Q: What is the starting design, and how does it sit on its target?

A: It is a 64-residue minibinder against a DUF4269 domain-containing protein from Empedobacter, and the predictions cannot place it with confidence. All structures here are computed, and each mutation's effect is inferred from how a model rates the interface, not from measurement.

Q: So these are the sequences?

Target: MMQNFLTIDYLEHGNEIQHNVFHLLRNHQILEKLDTYKPIVIGTIPIEINIENSDIDIIGETSNFENATNHLTENFSHYFEFKINQLINNNEICLTCNFRIDTFEIEIYLENKIPTEQNAYRHMLIEAKLLEKFDEPFKNKIIELKKNGYKTEPAFAKVLELKGNPYLALLEYEVD

Starting binder: SAGYDQEKEFDVNDPEDYEKLKKILKKALKKRGEDTSDAAVEKYFSKFPIINVGFYEEDFEALQ

Co-folded model of the target and the binder:
């Protein structure tokens, strides 16, 4: 049964890292401060393929990057290693905001696209379906490749023997 | 990650990087239906002197 990733309630009762992330996000009111961007926690922690020092990844939506820059600075600039970057990702103007709380790096990624249509969310859903469909050896292969320096989507593409660009090929992969 | 396999940091103050960034930014602005004039590009760069570009491996070769 597919997990609902649009809220973080599932993290509270998950594995140890997921539990810690839930409380970190709640205690610092991270998602509340991001509410205007319709935030979604994505990445490897929600789907339990994180490795040591995995980031907390959050995506969101904005149409005004200058206002978002000011707002993120106002709310998060007091955290360690706070940084805002402009990113052009595959011809899309995007904004990243990074900072550190405890042992976690938090990365907020904003673009002008509904968060459930963003590639990061779509990849996570496909990856979650694949992890549910296949077995523990499949999951272990993914984790081992990531420990050896593979990014997540290339790791899935490698194990599935997909041709071409991993990020595009995975989006086109028919799960069931 | 945000759906790219490569990320390169470009310095707006480096003339070679600037010309590459200008091409990249104009494509992004055009896709959004926004002003692609040199003035619009210059205004954008004045706010962000270091810009990261995320792309697929094959697109990186085209940027060289």
């Amino acid at each position: 049964m597919m997990q609902n990733f649009l809220t973080i309630d599932y993290l509270e009762h998950g594995n140890e890292i997921q539990h810690n992330v839930f409380h970190l996000l709640r205690n610092h009111q991270i998602l509340e401060k991001l509410d205007t961007y319709k935030p979604i926690v994505i990445g490897t922690i929600p789907i339990e393929i994180n490795i040591e020092n995995s980031d907390i990844d959050i995506i969101g939506e904005t149409s005004n990057f200058e206002n978002a820059t000011n707002h993120l600075t106002e709310n998060f600039s007091h955290y360690f290693e706070f940084k805002i970057n402009q990113l052009i990702n595959n011809n899309e103007i995007c904004l990243t905001c990074n900072f550190r709380i405890d042992t976690f790096e938090i990365e907020i990624y904003l673009e002008n696209k509904i968060p459930t249509e963003q590639n990061a969310y779509r990849h996570m859903l496909i990856e979650a379906k694949l992890l549910e469909k296949f077995d523990e050896p499949f999951k272990n292969k993914i984790i081992e490749l990531k420990k050896n320096g593979y990014k997540t989507e290339p790791a899935f593409a490698k194990v599935l023997e997909l041709k071409g660009n991993p990020y595009l090929a995975l989006l086109e992969y028919e799960v069931d | 990650s945000a759906g790219y396999d490569q990320e390169k940091e470009f310095d707006v103050n480096d003339p070679e990087d600037y010309e590459k960034l200008k091409k990249i930014l104009k494509k992004a602005l055009k896709k959004r239906g926004e002003d692609t004039s040199d003035a619009a590009v210059e205004k954008y760069f004045s706010k962000f002197p270091i810009i990261n570009v995320g792309f697929y491996e094959e697109d990186f070769e085209a940027l060289q």

A: Yes. Mutations are always in the binder, and each variant is built on and compared with the running best.

Q: What does Glu7Val do?

A: It is predicted to be beneficial and becomes the running best. The binder now settles into a defined position, although Val7, in its first strand, has no consistent contact with the target. Valine suits strands better than glutamate does, so the gain may come through the binder's own fold.

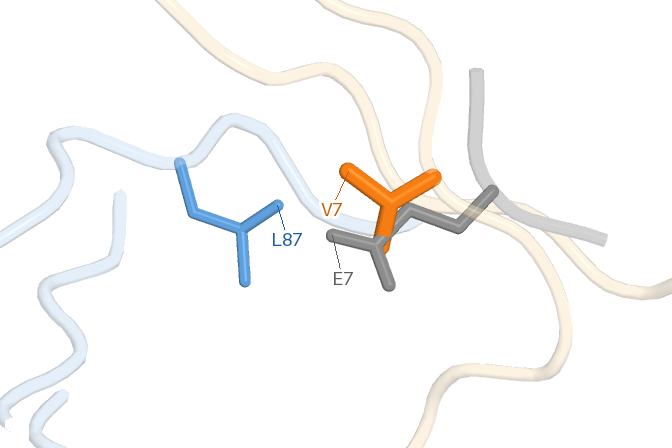
Glu7Val near target Leu87, with the old side chain gray, the new one orange and target residues blue. Each close-up shows one of several predicted models, with close polar atoms joined by dashes; the text goes by what most predictions agree on, which may be fewer bonds.

Q: And Ala2Pro?

A: The change is predicted to be neutral and is not kept. Either small, nonpolar residue at this loop position rests against target Tyr109. Elsewhere, binder Tyr44 loses touch with target Ile93, at no evident cost.

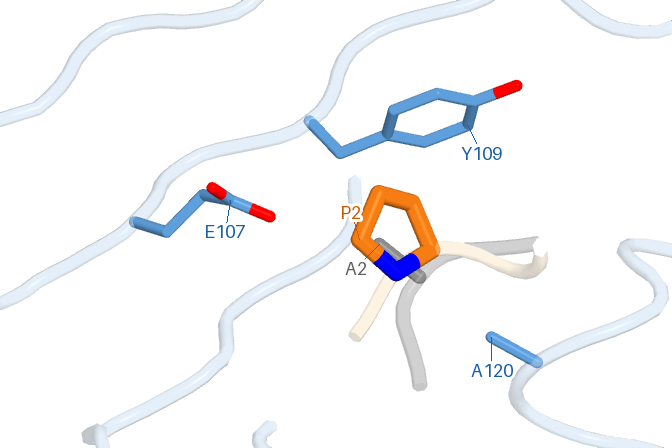
Ala2Pro with target Glu107, Tyr109 and Ala120.

Q: What about Phe55Tyr?

A: This too is predicted to be neutral, so Phe55 stays. In the second strand, it only grazes target Asn89 and Asn90, and tyrosine finds no lasting partner for its added hydroxyl. Binder Gly3 loses a backbone hydrogen bond to target Asn90, and binder Leu25 and Tyr44 leave target Ile93, suggesting these contacts are dispensable.

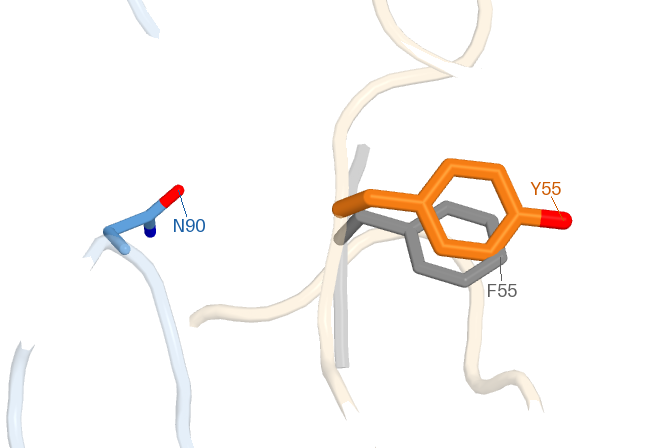
Phe55Tyr beside target Asn90.

Q: How do Gly3Ala, Ala28Ser and Gly54Tyr fare together?

A: They are predicted to be strongly deleterious and are discarded. The binder's placement becomes uncertain. Beforehand, the backbone of Gly3 hydrogen-bonds to target Asn89 and Asn90, Ala28 in the first helix lies against target Asn91 and Ile93, and Gly54 pairs backbone to backbone with target Ile88 and Asn90. Added bulk or polarity could disturb such close approaches, but no single mutation can be blamed.

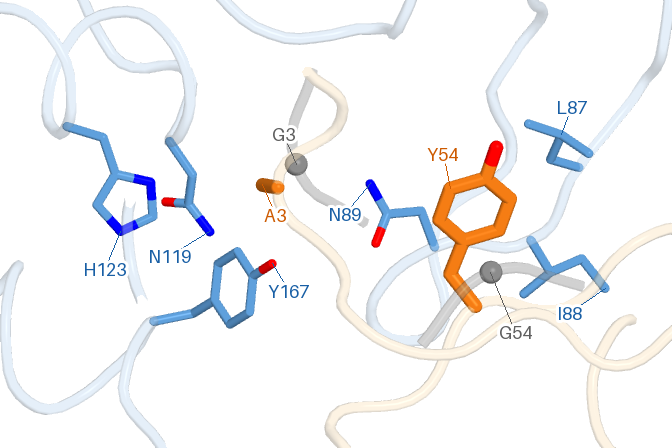
Gly54Tyr and Gly3Ala with target Leu87, Ile88, Asn89 and Tyr167 among the residues drawn.

Q: What happens with Val12Ala?

A: The smaller side chain is predicted to be beneficial and is carried forward. Neither residue at this loop position engages the target consistently, and binder Glu58 even loses a hydrogen bond to target Asn165. The contacts do not explain the gain.

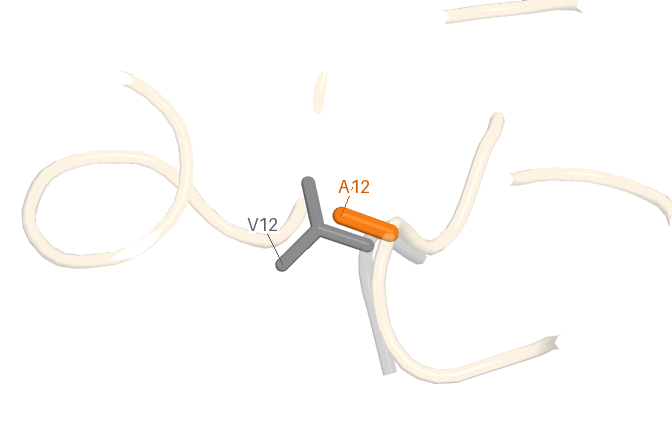
Val12Ala, with no target residue close enough to draw.

Q: Take Gly3Ser, Phe48Ile and Asn52Val as a set.

A: That set is predicted to be severely deleterious, leaving no reliable placement, and is dropped. In the running best, Gly3 skims target Asn89 and Asn90, and Phe48, in a loop, leans on target Gln86. Asn52, in the second strand, forms backbone hydrogen bonds with target Gln86 and Ile88. Valine could in principle keep that pairing, and the responsible change cannot be singled out.

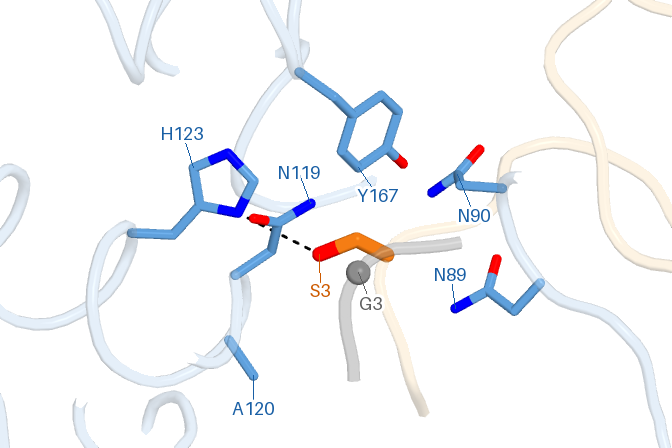
Gly3Ser with nearby target residues including Asn89, Asn90 and Tyr167.

Q: And Tyr44Met with Ile51Asp and Asn52Leu?

A: The combination is predicted to be highly deleterious and is rejected. Again the binder has no dependable position. Tyr44, in the second helix, normally touches and hydrogen-bonds to target Gln86, while Ile51 covers target Gln86 and Ile88, next to the backbone pairing of Asn52. Methionine lacks the hydroxyl, and aspartate would put a charge against a hydrophobic side chain. Both are plausible costs, but this variant cannot separate them from the change at position 52.

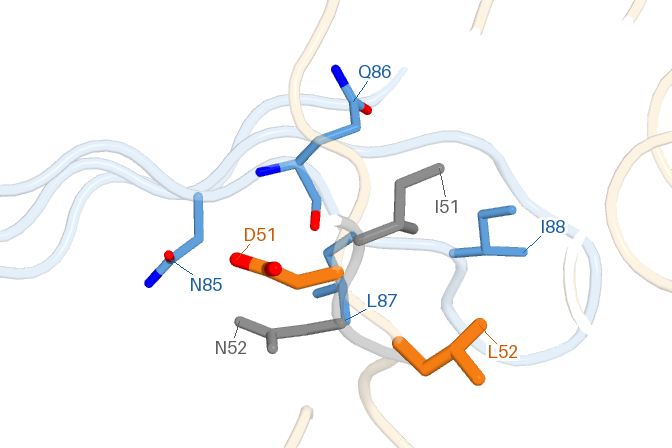
Asn52Leu and Ile51Asp, laid onto the earlier design's pose, with target Asn85, Gln86, Leu87 and Ile88.

Q: What does Gln6Gly do?

A: It is predicted to be strongly beneficial, giving a new running best. Position 6, in the first strand, has no persistent target contact before or after, but the interface shifts. Binder Lys31 gains a hydrogen bond to the backbone of target Asn90, and binder Tyr56 also bonds to that residue. Meanwhile, binder Tyr4 leaves target Glu107 and Tyr109, and Gly54 loses its backbone bond to target Asn90. Glycine's flexibility may let the binder seat differently.

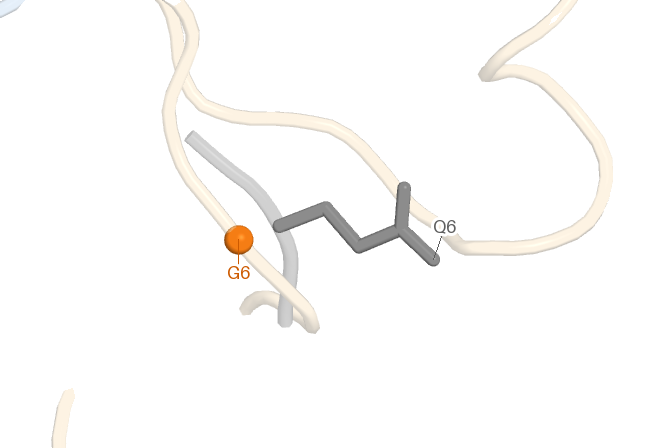
Gln6Gly, with no target residue near enough to show.

Q: How about Arg32Ser with Gly54Ala?

A: The pair is predicted to be beneficial, and both are kept. Ser32, in the first helix, gives up arginine's salt bridge with target Glu92 and its contact with target Asn112. Ala54 retains the backbone bond to target Ile88 and adds contact with target Asn89. Elsewhere, binder Ala28 reaches target Ile88 and binder Tyr56 bonds to target Asn89. The new methyl group may fill a small gap and steady the strand, though neither mutation is isolated.

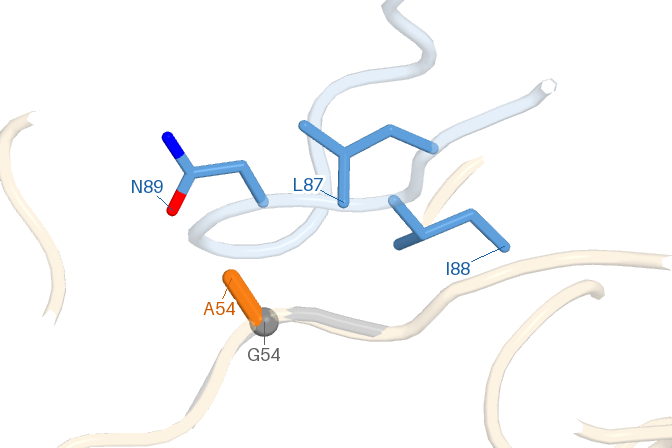
Gly54Ala alongside target Leu87, Ile88 and Asn89.

Q: What comes of Ala28Ile?

A: It is predicted to be strongly deleterious, so alanine remains. Ala28 nestles against target Ile88, Asn91 and Ile93, and isoleucine touches these plus Glu92. However, binder Leu25 loses target Ile88, and binder Lys31 loses both target Asn91 and its bond to the Asn90 backbone. The branched side chain probably wedges the helix away, costing its neighbors more than it adds.

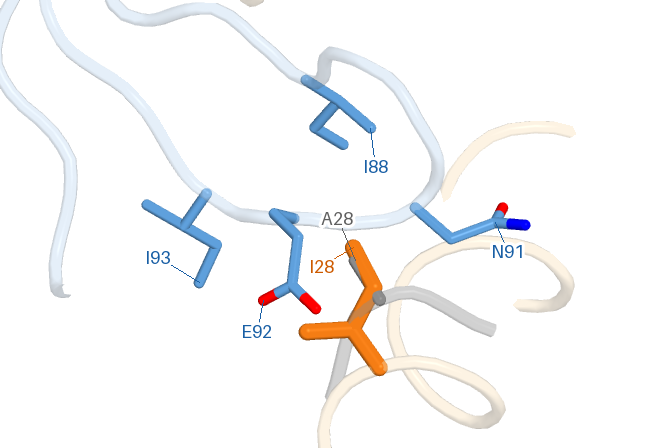
Ala28Ile among target Ile88, Asn91, Glu92 and Ile93.

Q: And Leu25Tyr, in the same helix?

A: Tyrosine is predicted to be deleterious and is not adopted. Leu25 touches target Ile88, whereas Tyr25 also reaches target Ile93 and hydrogen-bonds to target Gln86. Other contacts appear, but binder Ala28 loses target Ile88, Phe48 loses target Glu66, and Tyr44 now bonds to target Gln86 through backbone instead. The larger ring seems to disturb the surrounding fit.

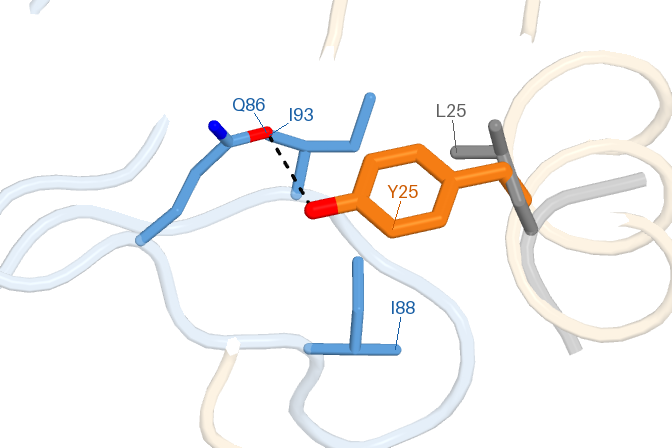
Leu25Tyr with target Gln86, Ile88 and Ile93.

Q: What about Ser1Gly, Ala2Pro and Asn52Tyr together?

A: This variant is predicted to be beneficial and takes over as the running best. Gly1 only brushes target Asp57, where Ser1 made a backbone hydrogen bond. Pro2 rests on target Tyr109, where Ala2 grazed target Glu107. Tyr52 keeps asparagine's backbone pairing with target Gln86 and Ile88 and its contacts with target Asn85 and Leu87. Binder Tyr4 also regains target Asn89, and Tyr56 regains target Asn165. An aromatic ring may cover target Leu87 better, and Ala2Pro alone was neutral in an earlier background, but the credit remains shared.

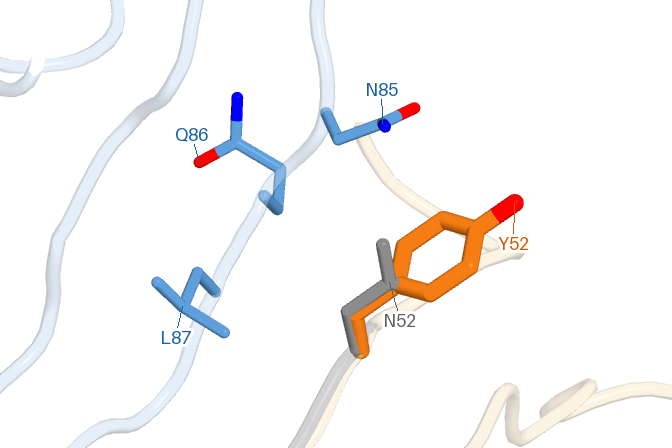
Asn52Tyr with target Asn85, Gln86 and Leu87.

Q: How does Ile51Arg fare?

A: It is predicted to be severely deleterious, and Ile51 stays. Replacing this one residue, which lies against target Gln86 and Ile88, makes the whole placement uncertain. A long, charged side chain likely cannot supply the compact hydrophobic cover needed there, which also fits the earlier variant containing Ile51Asp.

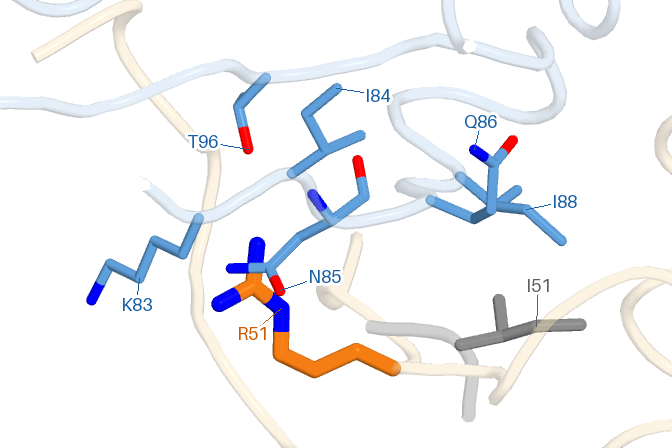
Ile51Arg, laid onto the earlier design's pose, with target residues including Gln86, Ile88 and Thr96.

Q: And Leu25Phe with Glu58Gln?

A: Together they are predicted to be deleterious, and neither is kept. Phe25 adds target Ile93 to leucine's contact with target Ile88, but binder Ala28 loses Ile88, as it did with Tyr25. Gln58, in the third helix, still touches target Asn165 but lacks glutamate's hydrogen bond. Contacts near the binder's N-terminus also rearrange. Crowding at position 25 would fit both aromatic substitutions, although the lost bond may contribute.

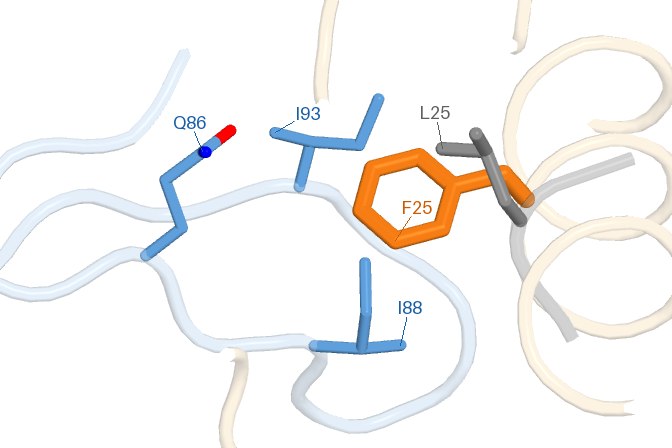
Leu25Phe with target Gln86, Ile88 and Ile93.

Q: What does Lys31His do?

A: The swap is predicted to be neutral, and lysine is retained. Both residues, on the first helix, lie against target Asn91 and Glu92. Histidine replaces the salt bridge to target Glu92 with a hydrogen bond and loses the bond to the target Asn90 backbone. A polar partner for that glutamate appears to suffice.

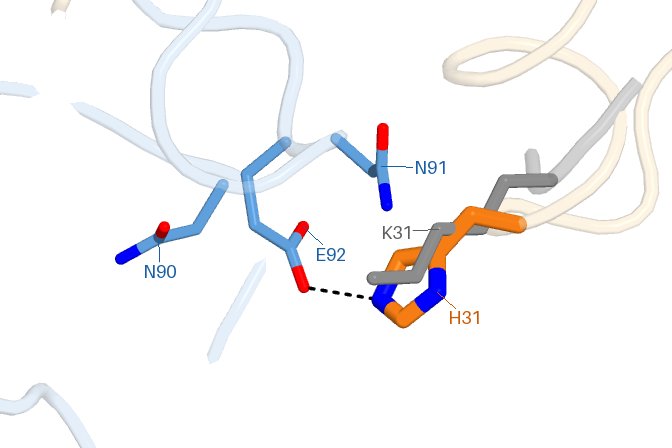
Lys31His with target Asn90, Asn91 and Glu92.

Q: And Pro2Arg?

A: Arginine is predicted to be neutral, so Pro2 stays. It trades proline's contact with target Tyr109 for contact and a salt bridge with target Glu107. At a probably exposed chain end, water and flexibility may offset the value of that charge pair.

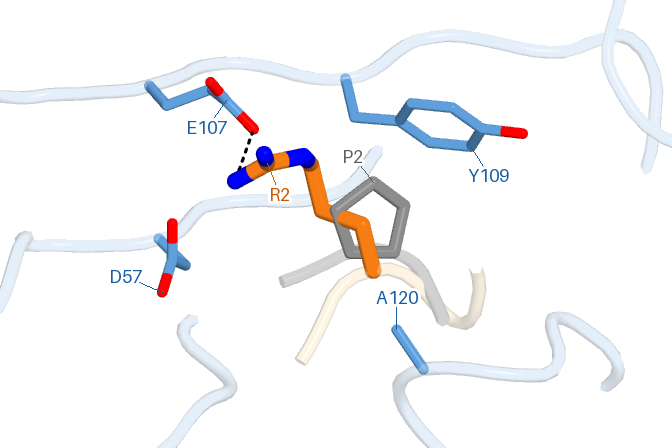
Pro2Arg with target Asp57, Glu107, Tyr109 and Ala120.

Q: What about Phe48Leu?

A: That mutation is predicted to be deleterious and is set aside. Phe48 spans target Glu66 and Gln86, while leucine keeps only Gln86, adding a backbone hydrogen bond to it. Binder Lys47 loses target Glu66, and binder Ala28 and Ile51 both lose target Ile88, despite new contacts from the first helix to target Asn91 and Ile93. The broad ring may hold this edge of the interface in place.

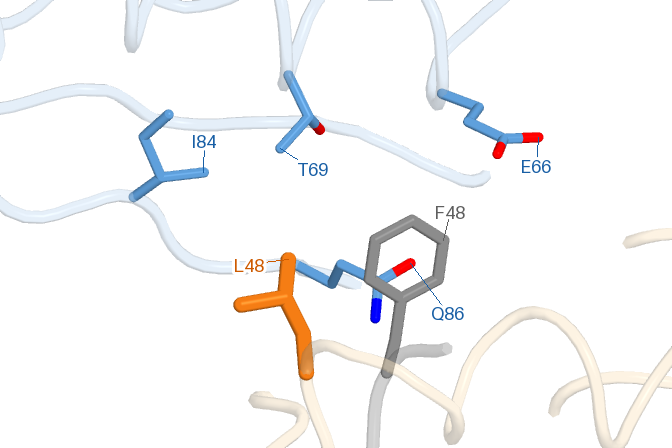
Phe48Leu with target Glu66, Thr69, Ile84 and Gln86.

Q: Which design is best overall?

A: The one carrying Ser1Gly, Ala2Pro, Gln6Gly, Glu7Val, Val12Ala, Arg32Ser, Asn52Tyr and Gly54Ala. It is predicted to be far better than the start, with a confidently modelled interface.

Its sequence is: GPGYDGVKEFDANDPEDYEKLKKILKKALKKSGEDTSDAAVEKYFSKFPIIYVAFYEEDFEALQ

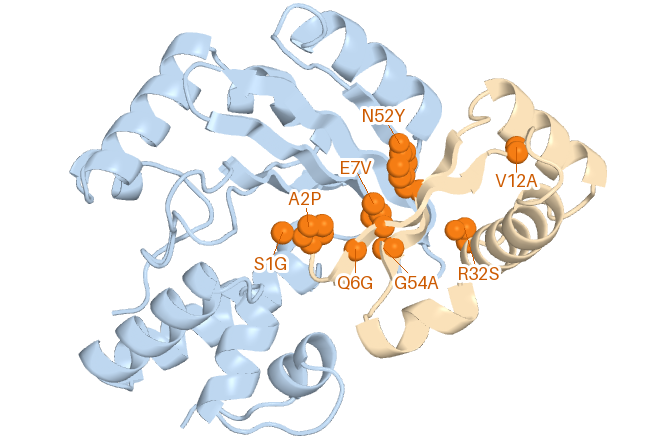
The final complex, with the target pale blue, the binder pale orange and side chains that differ from the start as orange spheres.

Q: What does this target want from a binder?

A: The predictions favor a strand that pairs with the target's own, through backbone bonds from binder Tyr52 and Ala54 to target Gln86 and Ile88. Around target Ile88 they favor a close nonpolar cluster of binder Ile24, Leu25, Ala28 and Ile51, with aromatic Phe48 bridging target Glu66 and Gln86.

Polar contacts line the rim: binder Lys47 with target Glu66, Lys31 or histidine with target Glu92, Tyr56 with target Asn90, Glu58 with target Asn165, and Tyr4 and Asp5 with target Tyr167. Position 2 tolerates varied chemistry. Away from the contacts, Gly6, Val7 and Ala12 are favored, apparently for indirect reasons.

The predictions disfavor charge at position 51, bulk at 28, aromatic rings at 25 and a smaller side chain at 48. Extra contacts from one residue are not expected to help when they pull its neighbors off target Ile88.